Scientist: The target is L-rhamnose mutarotase from Eubacteriales: MKRTGIYFEVRENKREAYIQAHENIWPEMREVLNEAGIRNYSIWNLGRKLFAYYETDDEERMQAVLDSSKVYADWRERMEEFVYIEETAGRKEWPMELVFFNQGEEKEVL

The starting nanobody is: QVQLQESGGGLVQPGGSLRLSCAASGRISDNADMGWFRQAPGKGREFVASIRLRTGRTDYTDSVKGRFTISRDNAKNTMYLQMNNLKPEDTATYYCARIGLMYYGRSAEAVTHWGQGTQVTVSS

Predicted structure:
């Protein structure tokens, strides 16, 4: 199980549109994420700051599924409107270090 | 599995030009982003240029903008970096890179596949 955290930033004045796009995420995009084996994927926002977290068991399979998906290509293109991808204004995306993880357990409800 | 091999490095005087090539041994789909990074002695690998294969959109670090041009030839599965007006500060090992599909930026940490590197030395 590989656990990945990514910091990135929403473009100026694009925060609400970014949130709306994810609230109305394409059903076929959810299917791509599932086929790619991306689990427990969450994105967190504070101002212009974004924090993504996801888990995968097979990075190579994940990359191959995403690489062959037209839906994912279209989704990535859509996200360029909302998030910084340029390096020319300084670095806006950082891998995050996982400091702590607790697996947690569901207790049986009696 | 994709394997990347750079070529075209060498010794050149300031103001000179070089063209780097990156040959890929596997198919790289239009969904992928490709890039060039460089590493000077004692430094980390820093972003130089990238190209989004689907759209042809390019991005450059400020210090090379206007001097370097990234391009690709789909028929030959090859990416290029044309480097003009070279300066001593461009001296580094240059790496071809494939960028991971969960990343939007062009950081070295986002790279999934690295080439072996080719040396570029600019000295008077």
């Amino acid at each position: 199980m590989k656990r990945t955290g990514i910091y990135f930033e929403v473009r100026e004045n694009k925060r609400e549109a970014y949130i709306q796009a994810h609230e109305n995420i394409w059903p076929e995009m959810r299917e791509v994420l599932n086929e790619a084996g991306i689990r427990n994927y969450s994105i967190w926002n504070l101002g212009r700051k974004l924090f993504a977290y996801y888990e995968t068991d097979d990075e190579e399979r994940m990359q191959a599924v995403l690489d062959s998906s037209k839906v994912y290509a279209d989704w990535r293109e859509r996200m360029e409107e909302f998030v910084y991808i340029e390096e020319t204004a300084g670095r806006k995306e950082w891998p995050m270090e996982l400091v702590f993880f607790n697996q947690g357990e569901e207790k049986e409800v009696l | 599995q994709v394997q990347l091999q750079e070529s075209g490095g060498g010794l050149v005087q300031p103001g000179g030009s070089l063209r780097l090539s990156c040959a890929a041994s596997g198919r790289i789909s239009d969904n992928a982003d490709m890039g060039w990074f460089r590493q000077a002695p004692g430094k980390g690998r820093e972003f130089v240029a990238s190209i989004r294969l689907r759209t042809g959109r390019t991005d450059y670090t400020d210090s090379v903008k206007g001097r370097f041009t990234i391009s690709r030839d789909n028929a030959k599965n090859t990416m290029y970096l044309q480097m003009n007006n070279l300066k001593p500060e461009d001296t580094a090992t240059y790496y071809c890179a494939r960028i991971g599909l969960m990343y939007y930026g062009r950081s070295a940490e986002a790279v999934t596949h690295w080439g072996q590197g080719t040396q570029v030395t600019v000295s008077s």

All structures and outcomes here are computed predictions, untested by experiment.

Quick sanity check on R98->Y in the nanobody's CDR3, numbering each chain sequentially: gain, loss, or wash?

Colleague: A predicted loss. R98 forms a salt bridge with target D67, which a neutral tyrosine cannot do. That may be the cause, but the variant's placement is too uncertain to tell.

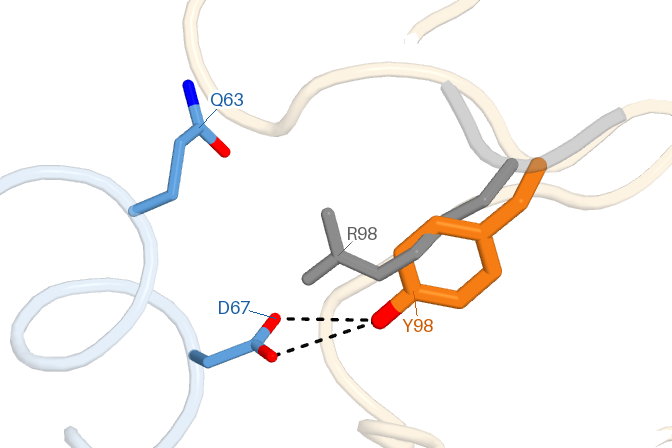
R98->Y near target Q63 and D67, with the old side chain gray, the new one orange and target residues blue. The close-ups each come from a single predicted structure, whose polar contacts are dashed; the text counts only contacts that most of the models share.

Scientist: If the parent sequence acquires Y103->F/Y104->W in CDR3, which way does binding move?

Colleague: Probably nowhere; the prediction stays flat, so the parent stands. F103 keeps the tyrosine's contacts with target I6 and E93 and adds T4. W104 rests against target M79 and I85 instead of R76. Both retain their backbone hydrogen bonds.

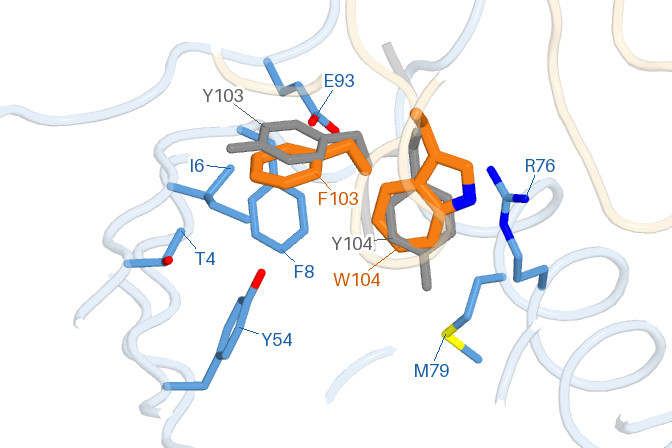
Y103->F/Y104->W with target T4, I6, R76, M79 and E93.

Scientist: What's E109->Y, further along CDR3, likely to do to binding?

Colleague: The prediction is that it diminishes it. E109 lies against target P95. The variant cannot be placed reliably, and that old contact alone doesn't explain the loss.

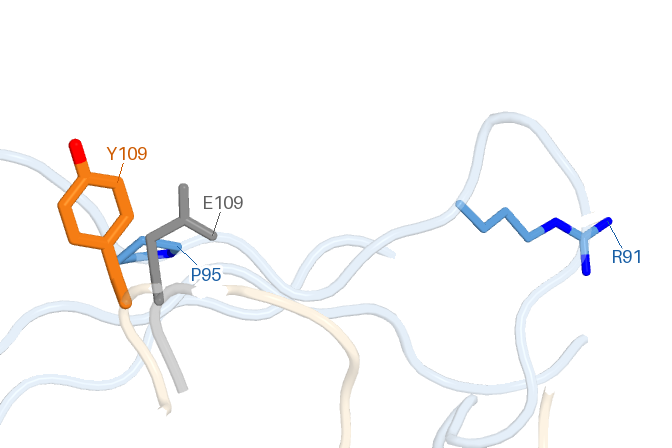
E109->Y near target R91 and P95.

Scientist: R52->W/M102->I: gain, loss, or wash?

Colleague: A computed loss, with no dependable structure. In the parent, R52 of CDR2 pairs with target E80, while M102 of CDR3 nestles among target I38, Y41, Y54, M62 and L66. Tryptophan removes the charge, and branched isoleucine may fit that pocket less well than flexible methionine. Either could be responsible.

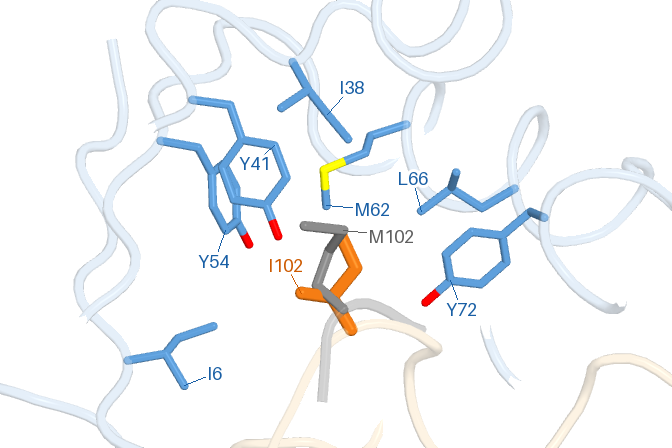
M102->I among target I38, Y41, Y54, M62 and L66.

Scientist: Suppose the parent takes D59->R in CDR2. Where does binding go?

Colleague: Upward, by prediction, and this becomes the parent sequence. D59 touches target E86 and hydrogen-bonds to the E87 backbone, whereas R59 leans on I85. Binder R52 and R57 gain salt bridges to target E77 as binder R54 loses its own. R59 forms none, so the benefit may come from removing a negative charge beside an acidic loop.

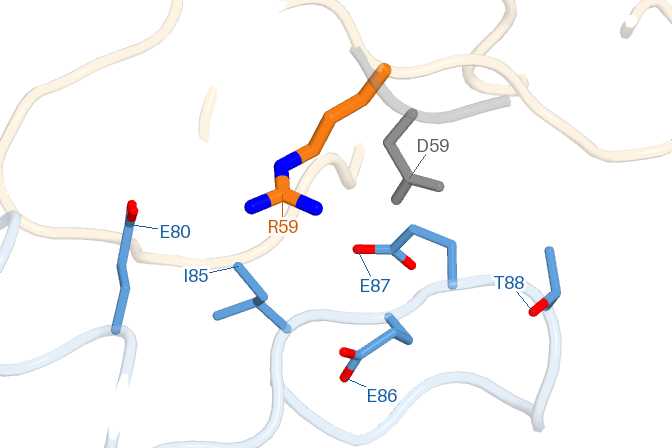
D59->R beside target I85, E86 and E87.

Scientist: What's S29->N in CDR1 likely to do?

Colleague: It is expected to weaken binding. Serine touches target D67 and hydrogen-bonds to its backbone. Asparagine keeps the contact but loses the bond, suggesting that the short hydroxyl has the more suitable reach.

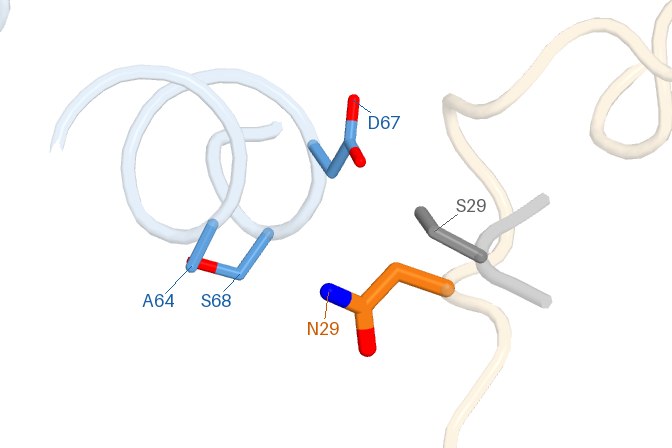
S29->N near target A64, D67 and S68.

Scientist: Quick check on G100->W/Y104->R in CDR3: gain, loss, or wash?

Colleague: A large predicted loss, and the binding geometry becomes uncertain. G100 only grazes target R76, and there may be no room for tryptophan. Y104 now sits against target F8, R76, M79, V83 and I85, so arginine would bring a charge into a mostly hydrophobic patch, beside another arginine. The two effects can't be separated.

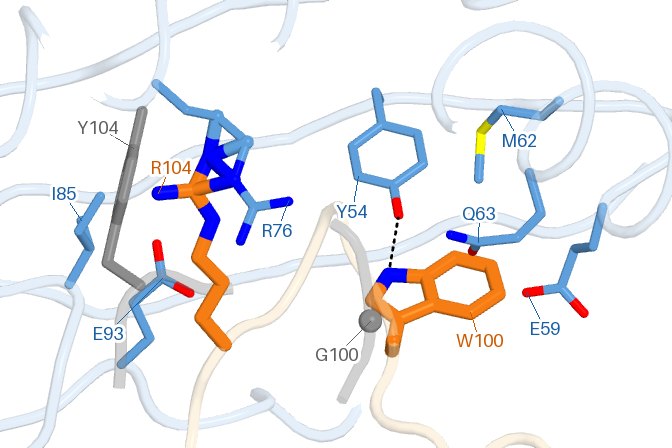
G100->W/Y104->R with target Q63, R76, I85 and E93.

Scientist: If CDR3 acquires L101->H, which direction does binding move?

Colleague: Upward in the model, and the mutation is carried forward. Leucine lies against target L66 and D67 but can hydrogen-bond only through its backbone. Histidine keeps that packing, extends it to target Q63 and Y72, and adds side-chain hydrogen bonds to D67 and R76. A polar ring seems to suit this partly polar spot, even though binder D33 loses its salt bridge to target R76.

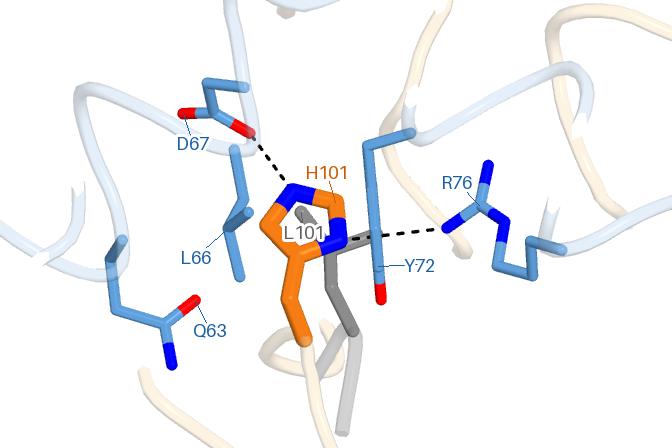
L101->H among target Q63, L66, D67, Y72 and R76.

Scientist: What's S107->M, in the same loop, likely to do to binding?

Colleague: Enhance it, according to the prediction, so it joins the parent. Serine touches target P95, while methionine reaches R91 and E93. Binder Y104 also gains contact with target M79 and V83. The longer nonpolar side chain plausibly covers more of the target loop.

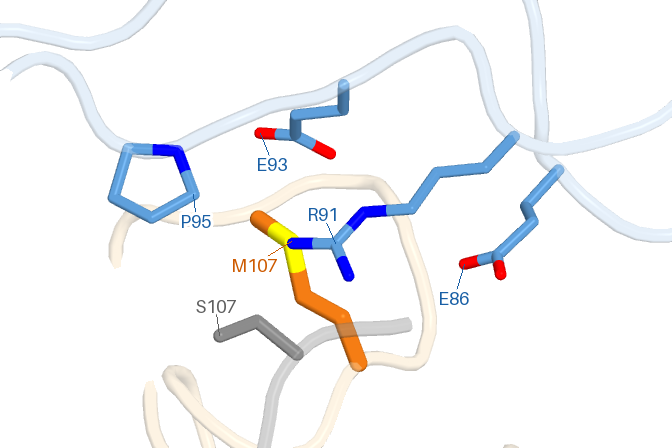
S107->M near target R91, E93 and P95.

Scientist: Y103->H: gain, loss, or wash?

Colleague: A predicted wash, so the parent keeps tyrosine. The smaller ring holds on to target I6 but loses E93. New contacts elsewhere, including a hydrogen bond from binder R98 to target Q63, may compensate.

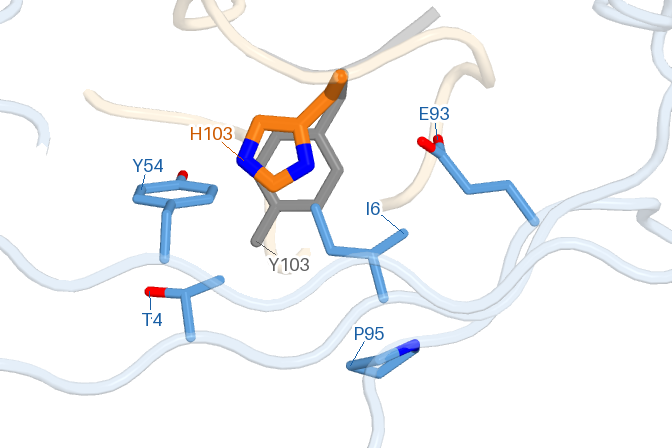
Y103->H near target I6, Y54 and E93.

Scientist: And if the parent acquires Y103->H/Y104->W/R106->M together?

Colleague: Modelled binding moves upward, and all three are kept. H103 again trades away target E93, but now hydrogen-bonds to Y54. W104 retains target F8, M79 and V83 and spreads onto R76, I85 and E93. M106 gives up arginine's salt bridge with target E80 to lie along I85, R91 and E93, its backbone hydrogen-bonding to the latter two. Broader packing probably helps. H103 and W104 each appear in earlier neutral variants, but M106 is never tried alone, so the credit belongs to the combination.

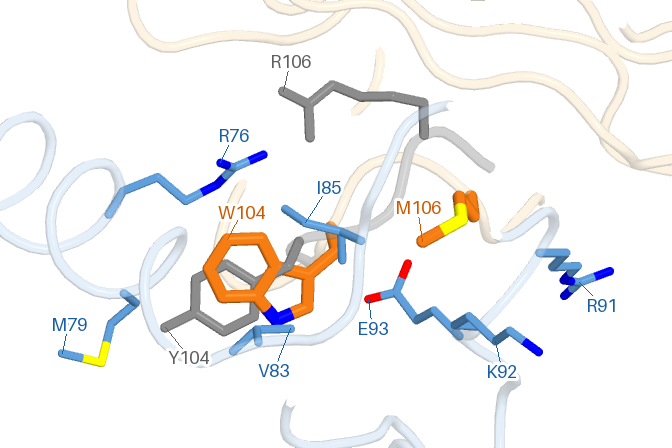
Y104->W/R106->M with target M79, V83, I85, R91 and E93.

Scientist: What's R98->T likely to do?

Colleague: Diminish predicted binding. Arginine bonds to target Q63 and forms its salt bridge with D67, while threonine makes no lasting contact. Taken with the tyrosine result, this suggests the position needs both reach and positive charge.

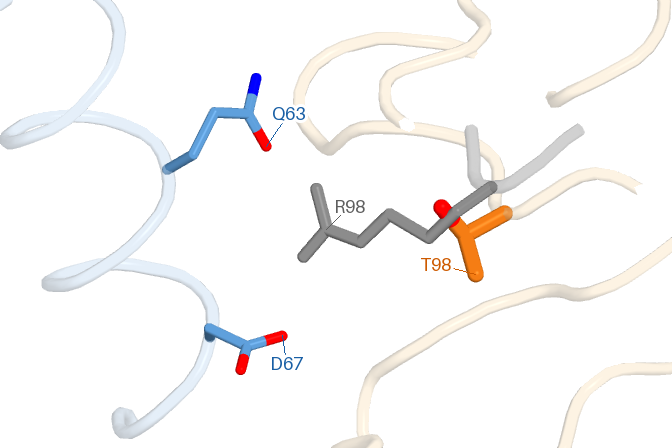
R98->T near target Q63 and D67.

Scientist: Sanity check on R59->D/H101->Q/M107->S: gain, loss, or wash?

Colleague: A large computed loss. R59 only brushes the target by now, but aspartate puts a negative charge against target E87. Q101 still hydrogen-bonds to target D67, yet loses histidine's packing there and its bond to that backbone. M107 covers target I6, E93, W94 and P95, whereas serine hardly reaches the surface. Each change could contribute.

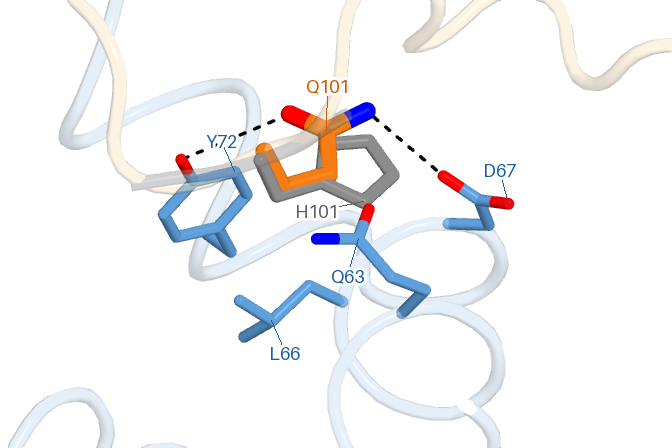
H101->Q among target Q63, L66, D67 and Y72.

Scientist: Suppose the only mutation is H101->Y. Which way does binding move?

Colleague: Downward, the prediction says. Tyrosine has the same packing partners and a hydrogen bond to target D67, but the bonds to target Q63 and the D67 backbone disappear. Binder M102 also loses touch with target M62, so the larger ring may nudge the loop out of place.

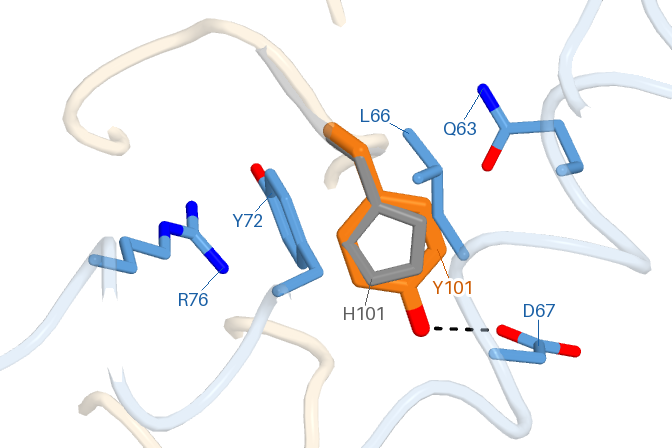
H101->Y among target Q63, L66, D67, Y72 and R76.

Scientist: What's G105->N in CDR3 likely to do?

Colleague: It is expected to diminish binding. Asparagine keeps glycine's backbone bond to target E93, adds packing against I85 and E93, and bonds to the E86 backbone. However, the binder's framework residues F47, Y60 and K65 lose contacts with target R91, E87 and T88, respectively. Making room for a side chain may cost more than it gains locally.

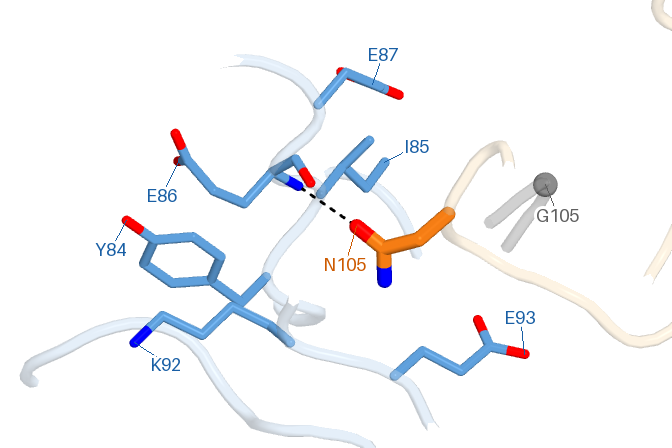
G105->N near target I85, E86, E87 and E93.

Scientist: R52->H in CDR2: gain, loss, or wash?

Colleague: A large predicted loss. Arginine lies against target R76, despite their like charges, and forms a salt bridge with E77. Histidine holds no stable contact, and binder R54 also loses its packing against target A73 and E77. A shorter, mostly neutral side chain apparently cannot anchor CDR2 to this helix.

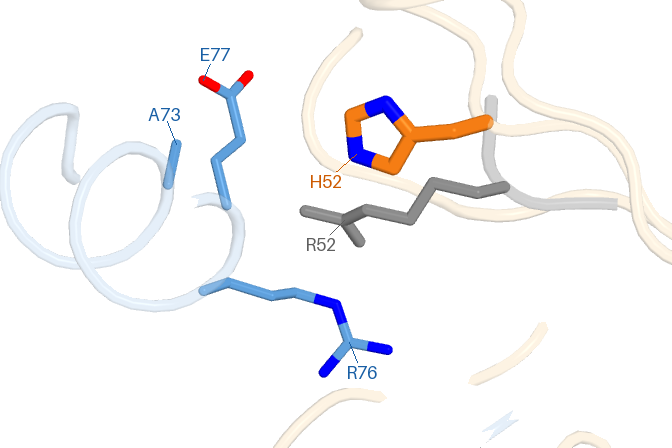
R52->H near target A73, R76 and E77.

Scientist: If CDR2 acquires T58->S/R59->L, where does binding go?

Colleague: Upward in the prediction, and both are kept. S58 loses threonine's hydrogen bond to target E87, but L59 settles against target I85 and E86, where arginine only skims the surface. Better nonpolar packing is a plausible reason, though neither mutation is tried alone.

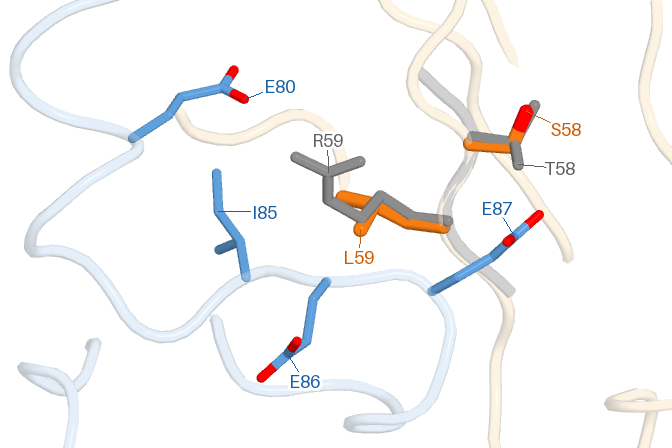
T58->S/R59->L beside target E80, I85, E86 and E87.

Scientist: Which design comes out best overall?

Colleague: That last variant, which is predicted to bind far better than the start and has a confidently modelled interface. It carries T58->S/D59->L/L101->H/Y103->H/Y104->W/R106->M/S107->M, and its sequence is: QVQLQESGGGLVQPGGSLRLSCAASGRISDNADMGWFRQAPGKGREFVASIRLRTGRSLYTDSVKGRFTISRDNAKNTMYLQMNNLKPEDTATYYCARIGHMHWGMMAEAVTHWGQGTQVTVSS

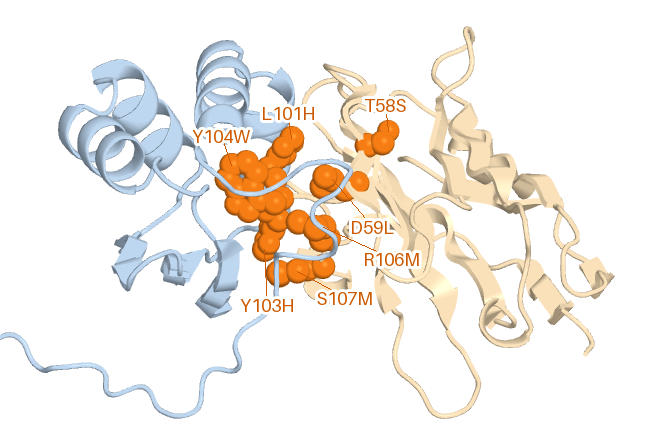
The final complex, with the target pale blue, the binder pale orange and side chains that differ from the start as orange spheres.

Scientist: So what does this target want from a binder?

Colleague: The predictions favor a hydrophobic CDR3 core bordered by well-matched polar contacts. In the core, binder M102 fills the pocket around target Y41 and L66, and a large aromatic at binder 104 covers target F8, M79 and V83. Methionines at binder 106 and 107 lie along the target loop around E93. Binder 103 appears to tolerate several rings.

Around that core, target D67 is best met by the binder's short S29, long and positive R98, and compact, hydrogen-bonding H101. The binder's CDR2 arginines, notably R52, pair with target D74, E77 and E80, while leucine at binder 59 suits target I85.

The predictions argue against replacing binder R52, R98 or E109 with the residues tried, placing an acid at 59, enlarging S29 or H101, or swapping G105 for asparagine. Bulk at 100 combined with charge at 104 fares especially badly. Extra contacts at one position are worth having only if the rest of the interface holds up.